Client: My target is a DUF4440 domain-containing protein: MLDNTLFHAAHSIHHVHVLIQEVFTRPAAETQATLEALMAVFADDFSMVGTAGNVFDRQQVEQLFHRAAGARPGLEIVVGDVRVVWQAGENVAVRYKETHRLPGGEQARWSLAILECSDRGVMWRCLHETATAQ

My starting nanobody is: QVQLVESGGGLVQAGGSLRLSCAASGSISSFNGVGWYRQAPGKQRELVAVIAKNGRTKYADSVEGRSTISSDNAKNTVYLQLSSLKPEDTAVYYCNALRISEDGGRRVDMYWGQGTQVTVSS

Folding the sequences together gives this model.
């Protein structure tokens, strides 16, 4: 049987980062629909740890994206080195490298996402980001 | 280096049919699966159909019974046949391929084409 979980997870990781890139790069007045689509992927109890070690709940993440709207024109976000590090049924943990490119340089992080992949869609439950040493 | 190139899109009347093609630059049998996604204006990209390396297929509910995905390994091409088209099928259709390898765990490599527009008029 084809394992749709891996297709759904990989698509969600890619698509979410396209949406995040749009939030950072589009004029803030034009980002509302993108923000709604982005926030729809996060579970009600979603949490994340950012590269500075701060913990954010879903509401705080939404506030972060509102503040980020239009803040980094020209940003390119590249997702690579995607690995499934754990899977149990429709639940997967995926580690990937997330590189942020601007004309002045790059910053990268390793991201670990916990995803619930149902027929209704992919729900992001947890995200943990660790900055790379460069 | 993997390249996926979609073709076969266009304008079609409701009730009509189209066959979309996804040509791969390398051996299509090297992928664990090849799928078709679509994105309508203002909506998220959604799965339409997938075909696995072993030939098994799966379809989104919205196109079940009106679509067929198939592969021709000799031509390195995956096809999506759409019939009984509706205006709500209007979207950019993207080919996607997934390769899983045993490089330090289950490494997942994902490739996308540039997309082909399908427009269904009423």
């Amino acid at each position: 049987m084809l394992d749709n979980t891996l297709f759904h997870a990989a698509h969600s990781i890619h698509h979410v980062h396209v949406l995040i890139q749009e939030v950072f790069t589009r004029p803030a007045a034009e980002t509302q629909a993108t923000l709604e689509a982005l926030m729809a992927v996060f579970a009600d109890d979603f949490s994340m740890v950012g590269t500075a070690g701060n913990v954010f709940d879903r509401q705080q993440v939404e506030q972060l994206f509102h503040r980020a709207a239009g803040a980094r024109p020209g940003l390119e976000i590249v997702v690579g080195d995607v690995r499934v590090v754990w899977q149990a049924g429709e639940n997967v943990a995926v580690r990937y490298k997330e590189t942020h490119r601007l004309p002045g340089g790059e910053q990268a992080r390793w991201s670990l996402a916990i995803l619930e992949c149902s027929d209704r869609g992919v729900m992001w439950r947890c995200l943990h980001e660790t900055a790379t040493a460069q | 280096q993997v390249q996926l190139v979609e073709s076969g899109g266009g304008l079609v009347q409701a009730g009509g049919s189209l066959r979309l093609s996804c040509a791969a630059s390398g051996s299509i049998s090297s992928f664990n699966g090849v799928g078709w996604y679509r994105q309508a204006p203002g909506k998220q990209r959604e799965l339409v159909a997938v075909i696995a390396k072993n030939g098994r297929t799966k379809y989104a509910d919205s196109v079940e019974g009106r679509s067929t995905i198939s592969s021709d390994n000799a031509k390195n091409t995956v096809y999506l046949q759409l019939s009984s088209l509706k205006p709500e099928d209007t979207a950019v259709y993207y080919c996607n391929a997934l390769r899983i390898s045993e490089d330090g765990g289950r490494r997942v490599d994902m490739y996308w084409g540039q997309g082909t527009q399908v427009t269904v008029s009423s």

Where do they meet?

Consultant: Every structure and binding effect here is computed rather than measured. Numbering runs sequentially along each chain, without an antibody scheme. The binder's framework, CDR2 and CDR3 cover a target helix bearing Leu6, Phe7, Ala10 and His11, while CDR3 also pairs with the target strand from Val82 to Val84. Each binder mutant is compared with the parent sequence, the best design so far.

Client: How would you classify leucine in place of Arg106?

Consultant: Strongly affinity-reducing, by prediction. Arginine makes a backbone hydrogen bond with target Val84 and also bonds to target Gln87. The mutant has no reliable pose, so the cause is unclear.

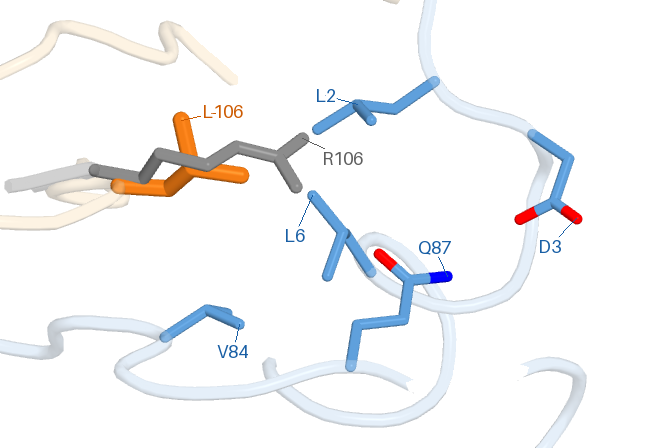
Leucine (orange) in place of Arg106 (gray), with target residues including Val84 and Gln87 in blue. The close-ups each come from a single predicted structure, whose polar contacts are dashed; some don't hold up in repeat predictions, and the text doesn't count them.

Client: Would tryptophan in place of Gly104 leave binding unaffected?

Consultant: No, predicted binding drops. Glycine's backbone bonds to target Arg83, and the mutant cannot be placed confidently. The loop may need glycine's flexibility.

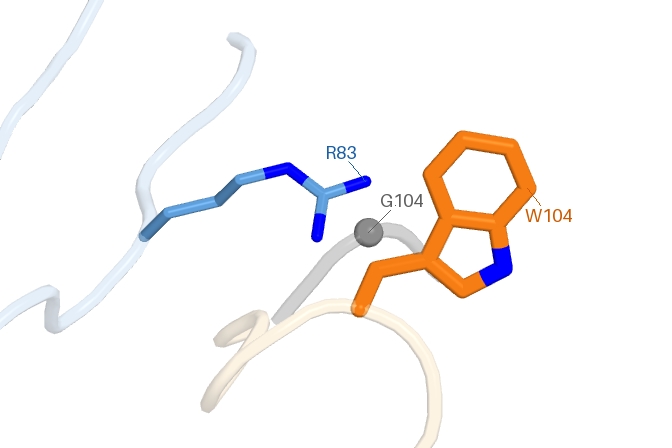
Tryptophan in place of Gly104, with target Arg83.

Client: Is complex formation favoured by isoleucine in place of Val108 and histidine in place of Met110?

Consultant: Disfavoured in the model, with an uncertain pose. Valine pairs with target Val82, and methionine lies against target Ala10, His11 and His14. Histidine may fit that helix less well than flexible methionine, but neither mutation is isolated.

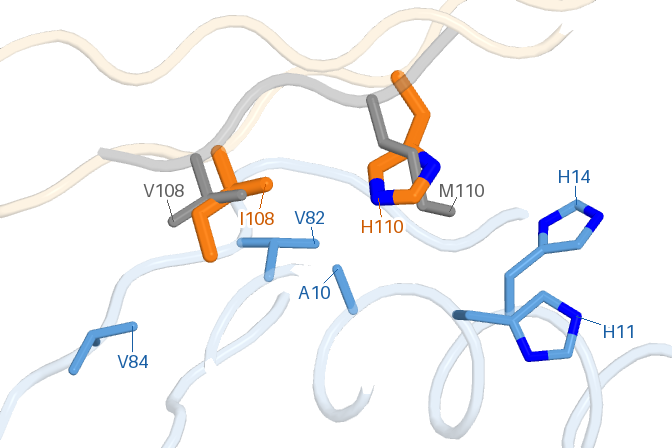
Isol 108 and 110 substitutions, isoleucine and histidine, with target Ala10, His11, His14 and Val82.

Client: Does proline in place of Asp103 do anything?

Consultant: Yes, it weakens predicted binding. Aspartate's backbone bonds to target Arg83. Proline might constrain the loop unhelpfully, though no dependable pose shows this.

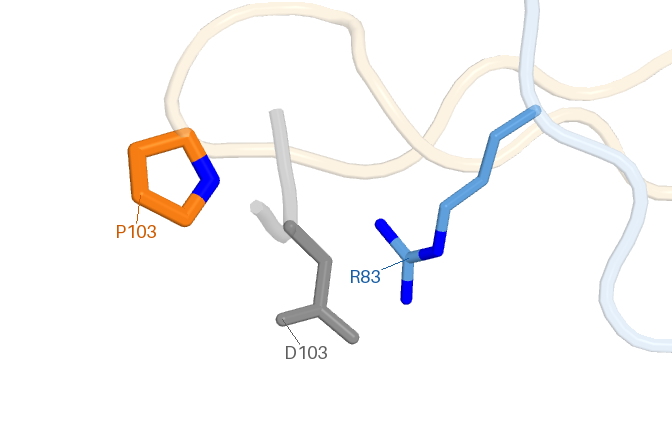
Proline in place of Asp103, overlaid on the parent's pose, with target Arg83.

Client: How would you classify tryptophan in place of both Asp103 and Gly104?

Consultant: Affinity-reducing, as modelled. Both original residues reach target Arg83 through their backbones. Bulky rings may disturb that arrangement, but their placement is unresolved.

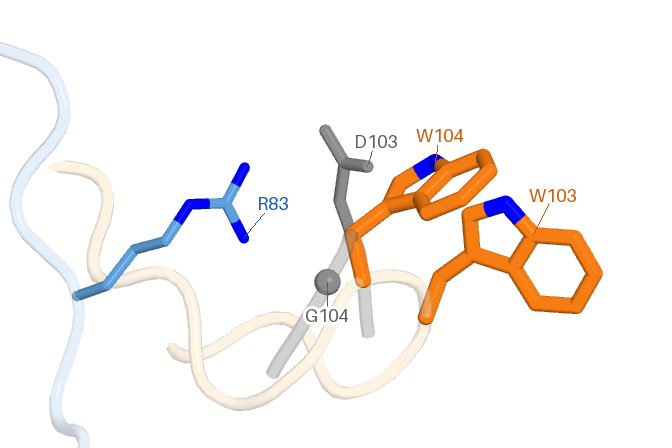
Tryptophans in place of Asp103 and Gly104, with target Arg83.

Client: Is binding unchanged with tyrosine in place of Asn96, methionine in place of Gly104 and tryptophan in place of Arg106?

Consultant: No, it is predicted to fall sharply. Asparagine grazes target Phe7, while the other two bond to the target strand. No trustworthy pose emerges, and no single mutation can be blamed.

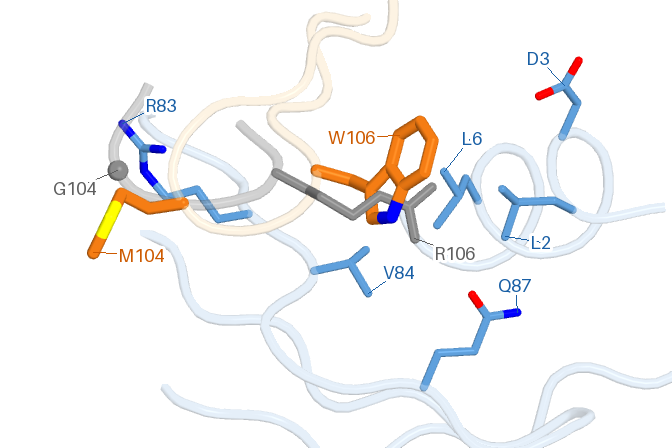
Methionine at 104 and tryptophan at 106, with target Arg83, Val84 and Gln87.

Client: Do phenylalanine in place of Ala52 and leucine in place of Val108 favour the complex?

Consultant: Yes, strongly in the prediction, and this becomes the parent sequence. Position 52 trades target Leu2 for target Asp3, Asn4 and Phe7. Leucine keeps valine's packing and backbone bond with target Val82 and adds target Leu6, Ala10 and Val84, apparently filling a hydrophobic gap between helix and strand. Binder Tyr37 also gains target Phe7. The two mutations' shares are not separated here.

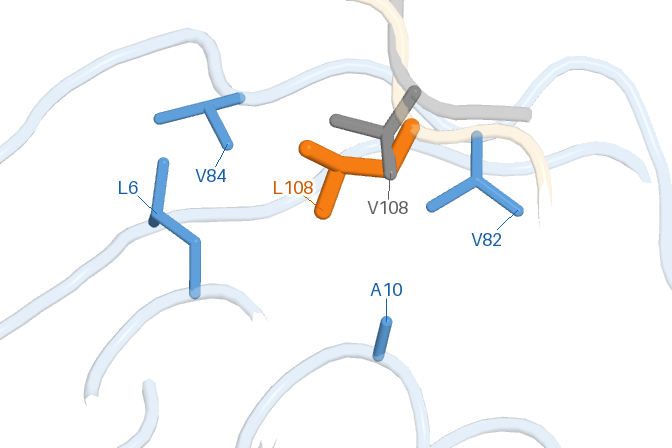
Leucine in place of Val108, with target Leu6, Ala10, Val82 and Val84.

Client: Does alanine in place of Gly33 matter at all?

Consultant: Yes, it strengthens predicted binding and is carried forward. Glycine only brushes target Phe7, whereas alanine's methyl rests against it. Binder Leu47 and Asn96 also gain that residue, and binder Leu98 gains target Leu6, suggesting a snugger fit.

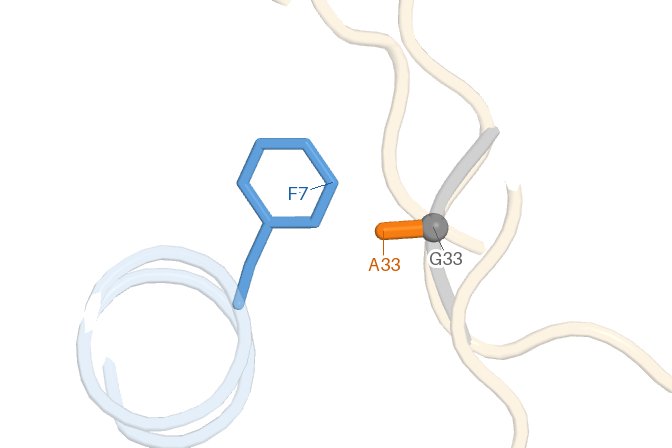
Alanine in place of Gly33, with target Phe7.

Client: How would you classify aspartate in place of Phe52, tyrosine in place of Asp103 and glutamate in place of Gly104?

Consultant: Strongly affinity-reducing, as computed. Aspartate scarcely reaches target Asp3 and Asn4, where phenylalanine packs, and may be repelled by the former. The backbone bond to target Arg83 shifts from position 103 to 104. Any of the three could contribute.

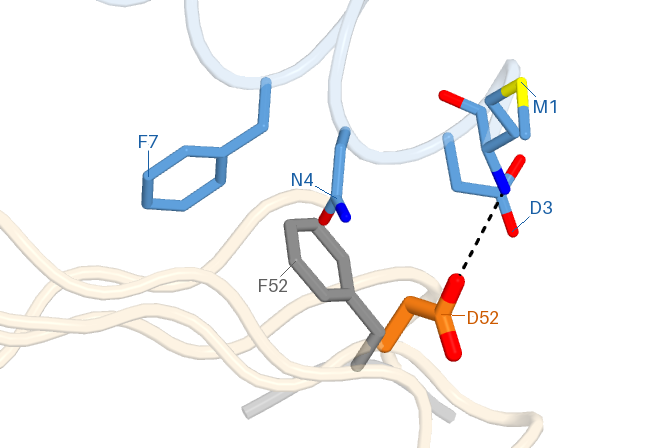
Aspartate in place of Phe52, with target Asp3, Asn4 and Phe7.

Client: Would tyrosine in place of Gly35 leave binding as it is?

Consultant: No, modelled binding drops steeply. Like glycine, tyrosine hardly meets target Phe7, while binder Leu47 and Val50 lose their hold on it. The ring probably crowds its neighbours.

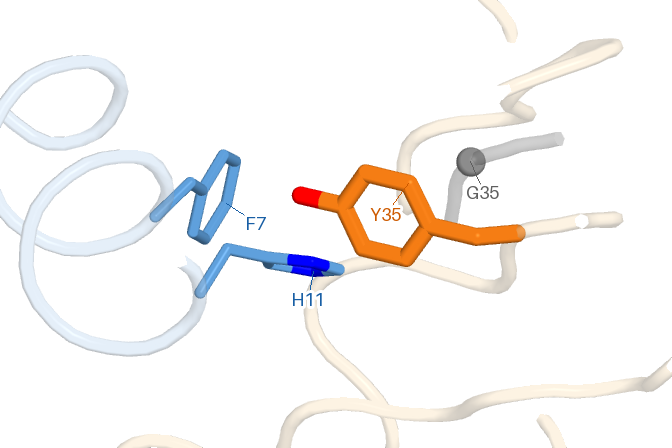
Tyrosine in place of Gly35, with target Phe7 and His11.

Client: Is the complex favoured by glutamine in place of Asn32 and tyrosine in place of Gly104?

Consultant: Disfavoured, by prediction. Position 32 still only skims target Asp3. Tyrosine gains a backbone bond to target Arg83, and hydrogen bonds to target His11 appear elsewhere, but some packing on target Leu6, Phe7 and Ala37 goes. That loss may outweigh the gains.

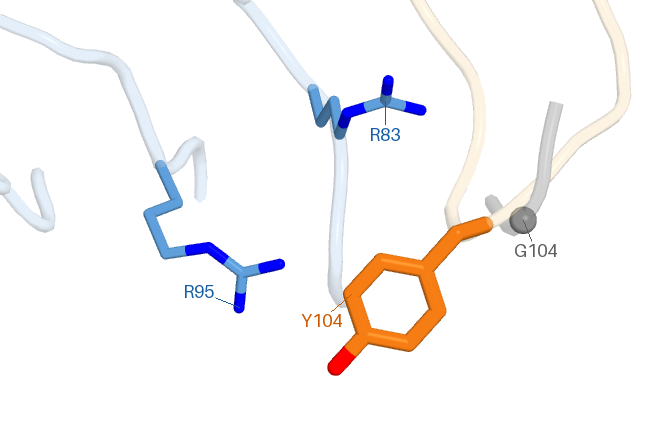
Tyrosine in place of Gly104, with target Arg83 and Arg95.

Client: Do tyrosine in place of Asp103 and valine in place of Leu108 change anything?

Consultant: Yes, they weaken computed binding. Tyrosine loses the backbone bond to target Arg83. Valine keeps target Val82 but gives up target Leu6, Ala10 and Val84, which suggests that leucine's reach matters without isolating it.

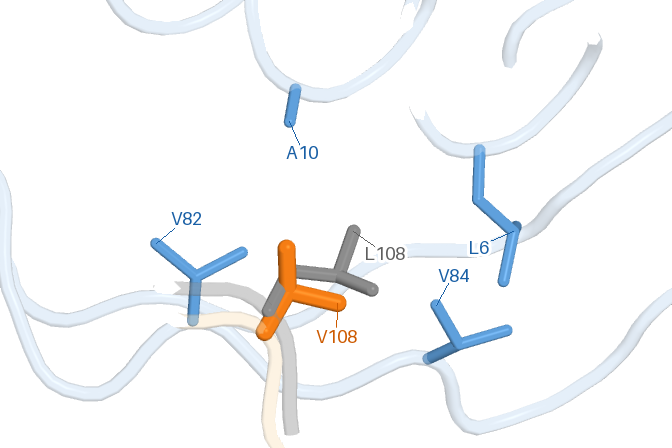
Valine in place of Leu108, with target Leu6, Ala10, Val82 and Val84.

Client: How would you classify tryptophan in place of Val50, histidine in place of Arg56 and tyrosine in place of Arg107?

Consultant: Strongly affinity-reducing in the model. Tryptophan still meets target Phe7, histidine loses a faint contact with target Met1, and tyrosine lies against target Asp81 and Arg83, removing a positive charge beside the latter. Yet other binder residues lose contacts with target Leu6, Phe7 and Arg83, perhaps displaced by the added bulk.

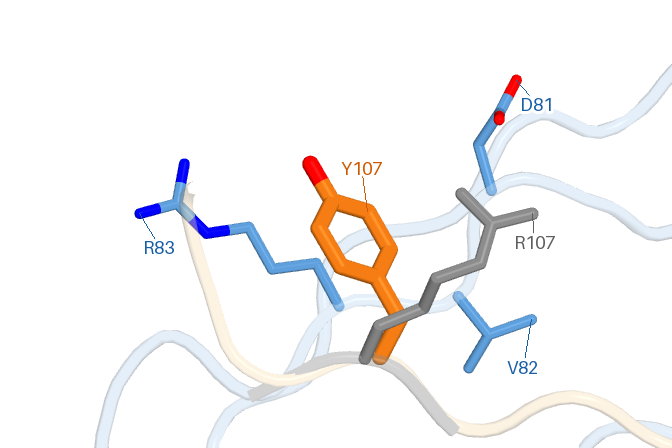
Tyrosine in place of Arg107, with target Asp81, Val82 and Arg83.

Client: Is binding unaffected by leucine in place of Phe52 and glutamate in place of Arg56?

Consultant: Yes, predicted binding is essentially unaffected, and the parent sequence stays. Leucine covers target Asp3 and Asn4 as phenylalanine does, so a ring seems optional. Position 56 remains marginal to target Met1.

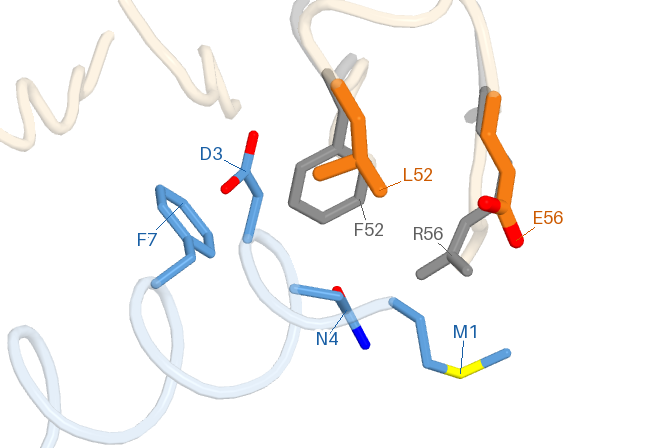
Leucine at 52 and glutamate at 56, with target Met1, Asp3 and Asn4.

Client: Does glycine in place of Arg106 favour or disfavour the complex?

Consultant: Neither, as modelled, and it is not kept. Arginine's packing against target Leu6 and Val84 disappears, but the backbone bond to the latter survives. In this parent sequence the side chain appears dispensable.

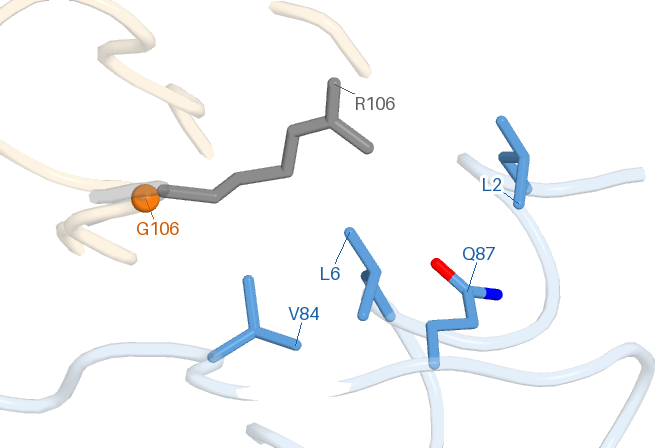
Glycine in place of Arg106, with target Leu6, Val84 and Gln87.

Client: Do isoleucine in place of Phe52, tyrosine in place of Lys58 and glutamate in place of Met110 affect binding?

Consultant: Yes, they greatly weaken predicted binding and leave the pose doubtful. In the parent sequence, phenylalanine covers target Asp3 and Asn4, lysine forms a salt bridge with target Asp119, and methionine contacts target Phe7, Ala10, His11 and His14. Losing the bridge or burying a charge could each be costly.

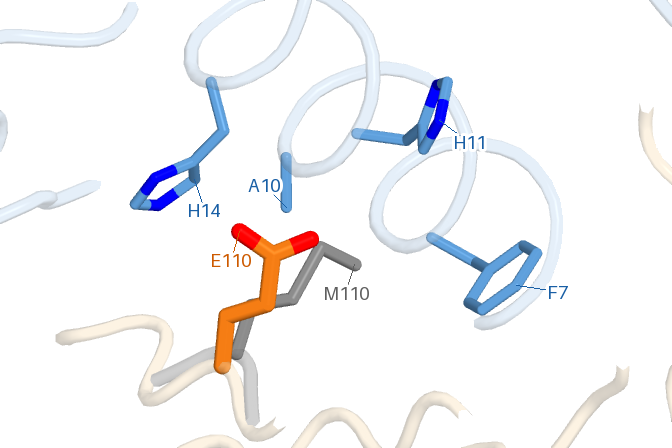
Glutamate in place of Met110, overlaid on the parent's pose, with target Phe7, Ala10, His11 and His14.

Client: How would you classify asparagine in place of Gly35?

Consultant: Strongly affinity-reducing, by prediction. Asparagine reaches target Phe7 better than glycine, but binder Asn96 and Met110 lose that residue, and binder Leu98 loses target Leu6. As with tyrosine, a side chain here seems to obstruct the surrounding packing.

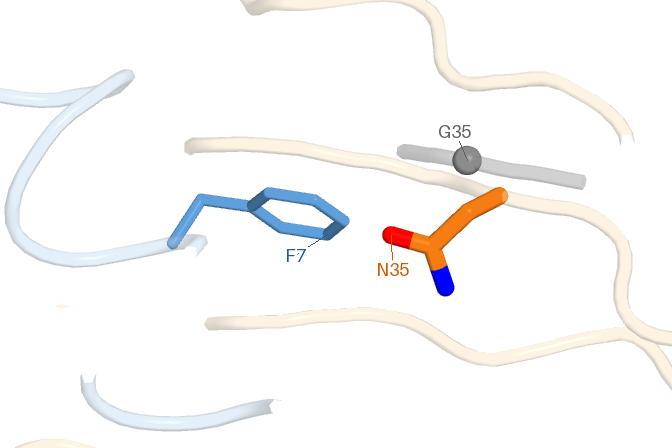
Asparagine in place of Gly35, with target Phe7.

Client: Would threonine in place of Ser101, with leucine in place of both Gly105 and Arg106, leave binding unaffected?

Consultant: No, predicted binding rises, and all three are kept. Binder Leu105 lies against target Arg83 and Val85, where glycine only grazes the former. Binder Leu106 retains the backbone bond and packing with target Val84, and position 101 still makes no lasting contact. The added strand packing plausibly helps, though no mutation is isolated. Leucine at 106 alone fares badly in the starting design, so context appears to matter.

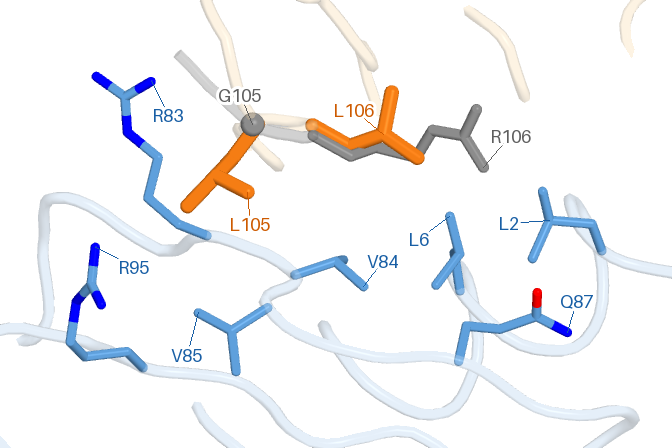
Leucines in place of Gly105 and Arg106, with target Arg83, Val84 and Val85.

Client: Which design comes out best overall?

Consultant: The one carrying Ala33, Phe52, Thr101, Leu105, Leu106 and Leu108. It has a confidently modelled interface and is predicted to bind far better than the start: QVQLVESGGGLVQAGGSLRLSCAASGSISSFNAVGWYRQAPGKQRELVAVIFKNGRTKYADSVEGRSTISSDNAKNTVYLQLSSLKPEDTAVYYCNALRITEDGLLRLDMYWGQGTQVTVSS

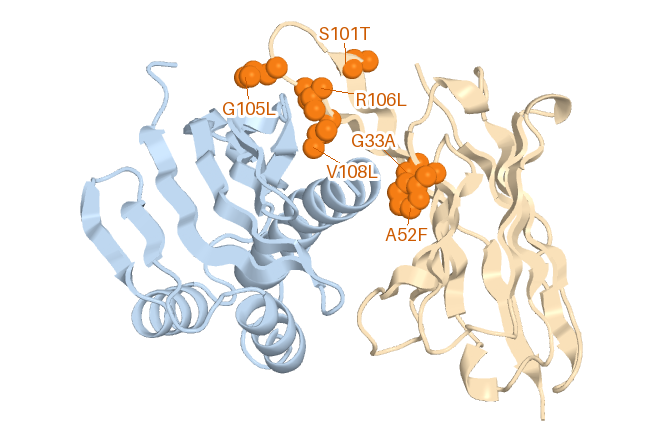
The final complex, target pale blue and binder pale orange, with side chains that differ from the start as orange spheres.

Client: So what does this target want from a binder?

Consultant: The predictions favour close, mostly hydrophobic packing around target Phe7, supplied by binder Ala33, Tyr37, Leu47, Val50, Asn96, Leu98 and Met110. Size matters there: position 33 benefits from a methyl, while 35 does best as glycine. Position 52 suits a sizeable nonpolar residue, phenylalanine or leucine.

Along the target strand, they favour backbone hydrogen bonds from binder positions 103, 106 and 108, with leucine at 108 bridging to the helix and leucine at 105 covering target Arg83 and Val85. At 106, the backbone seems more important than the side chain once the surrounding packing is in place.

They argue against filling position 35 and against replacing binder Asp103 or Gly104, since every mutant doing so fares worse. Charge at 52 and polar residues at 110 also look unfavourable, although that evidence comes only from combined mutations. A new contact is worth judging against the packing it displaces.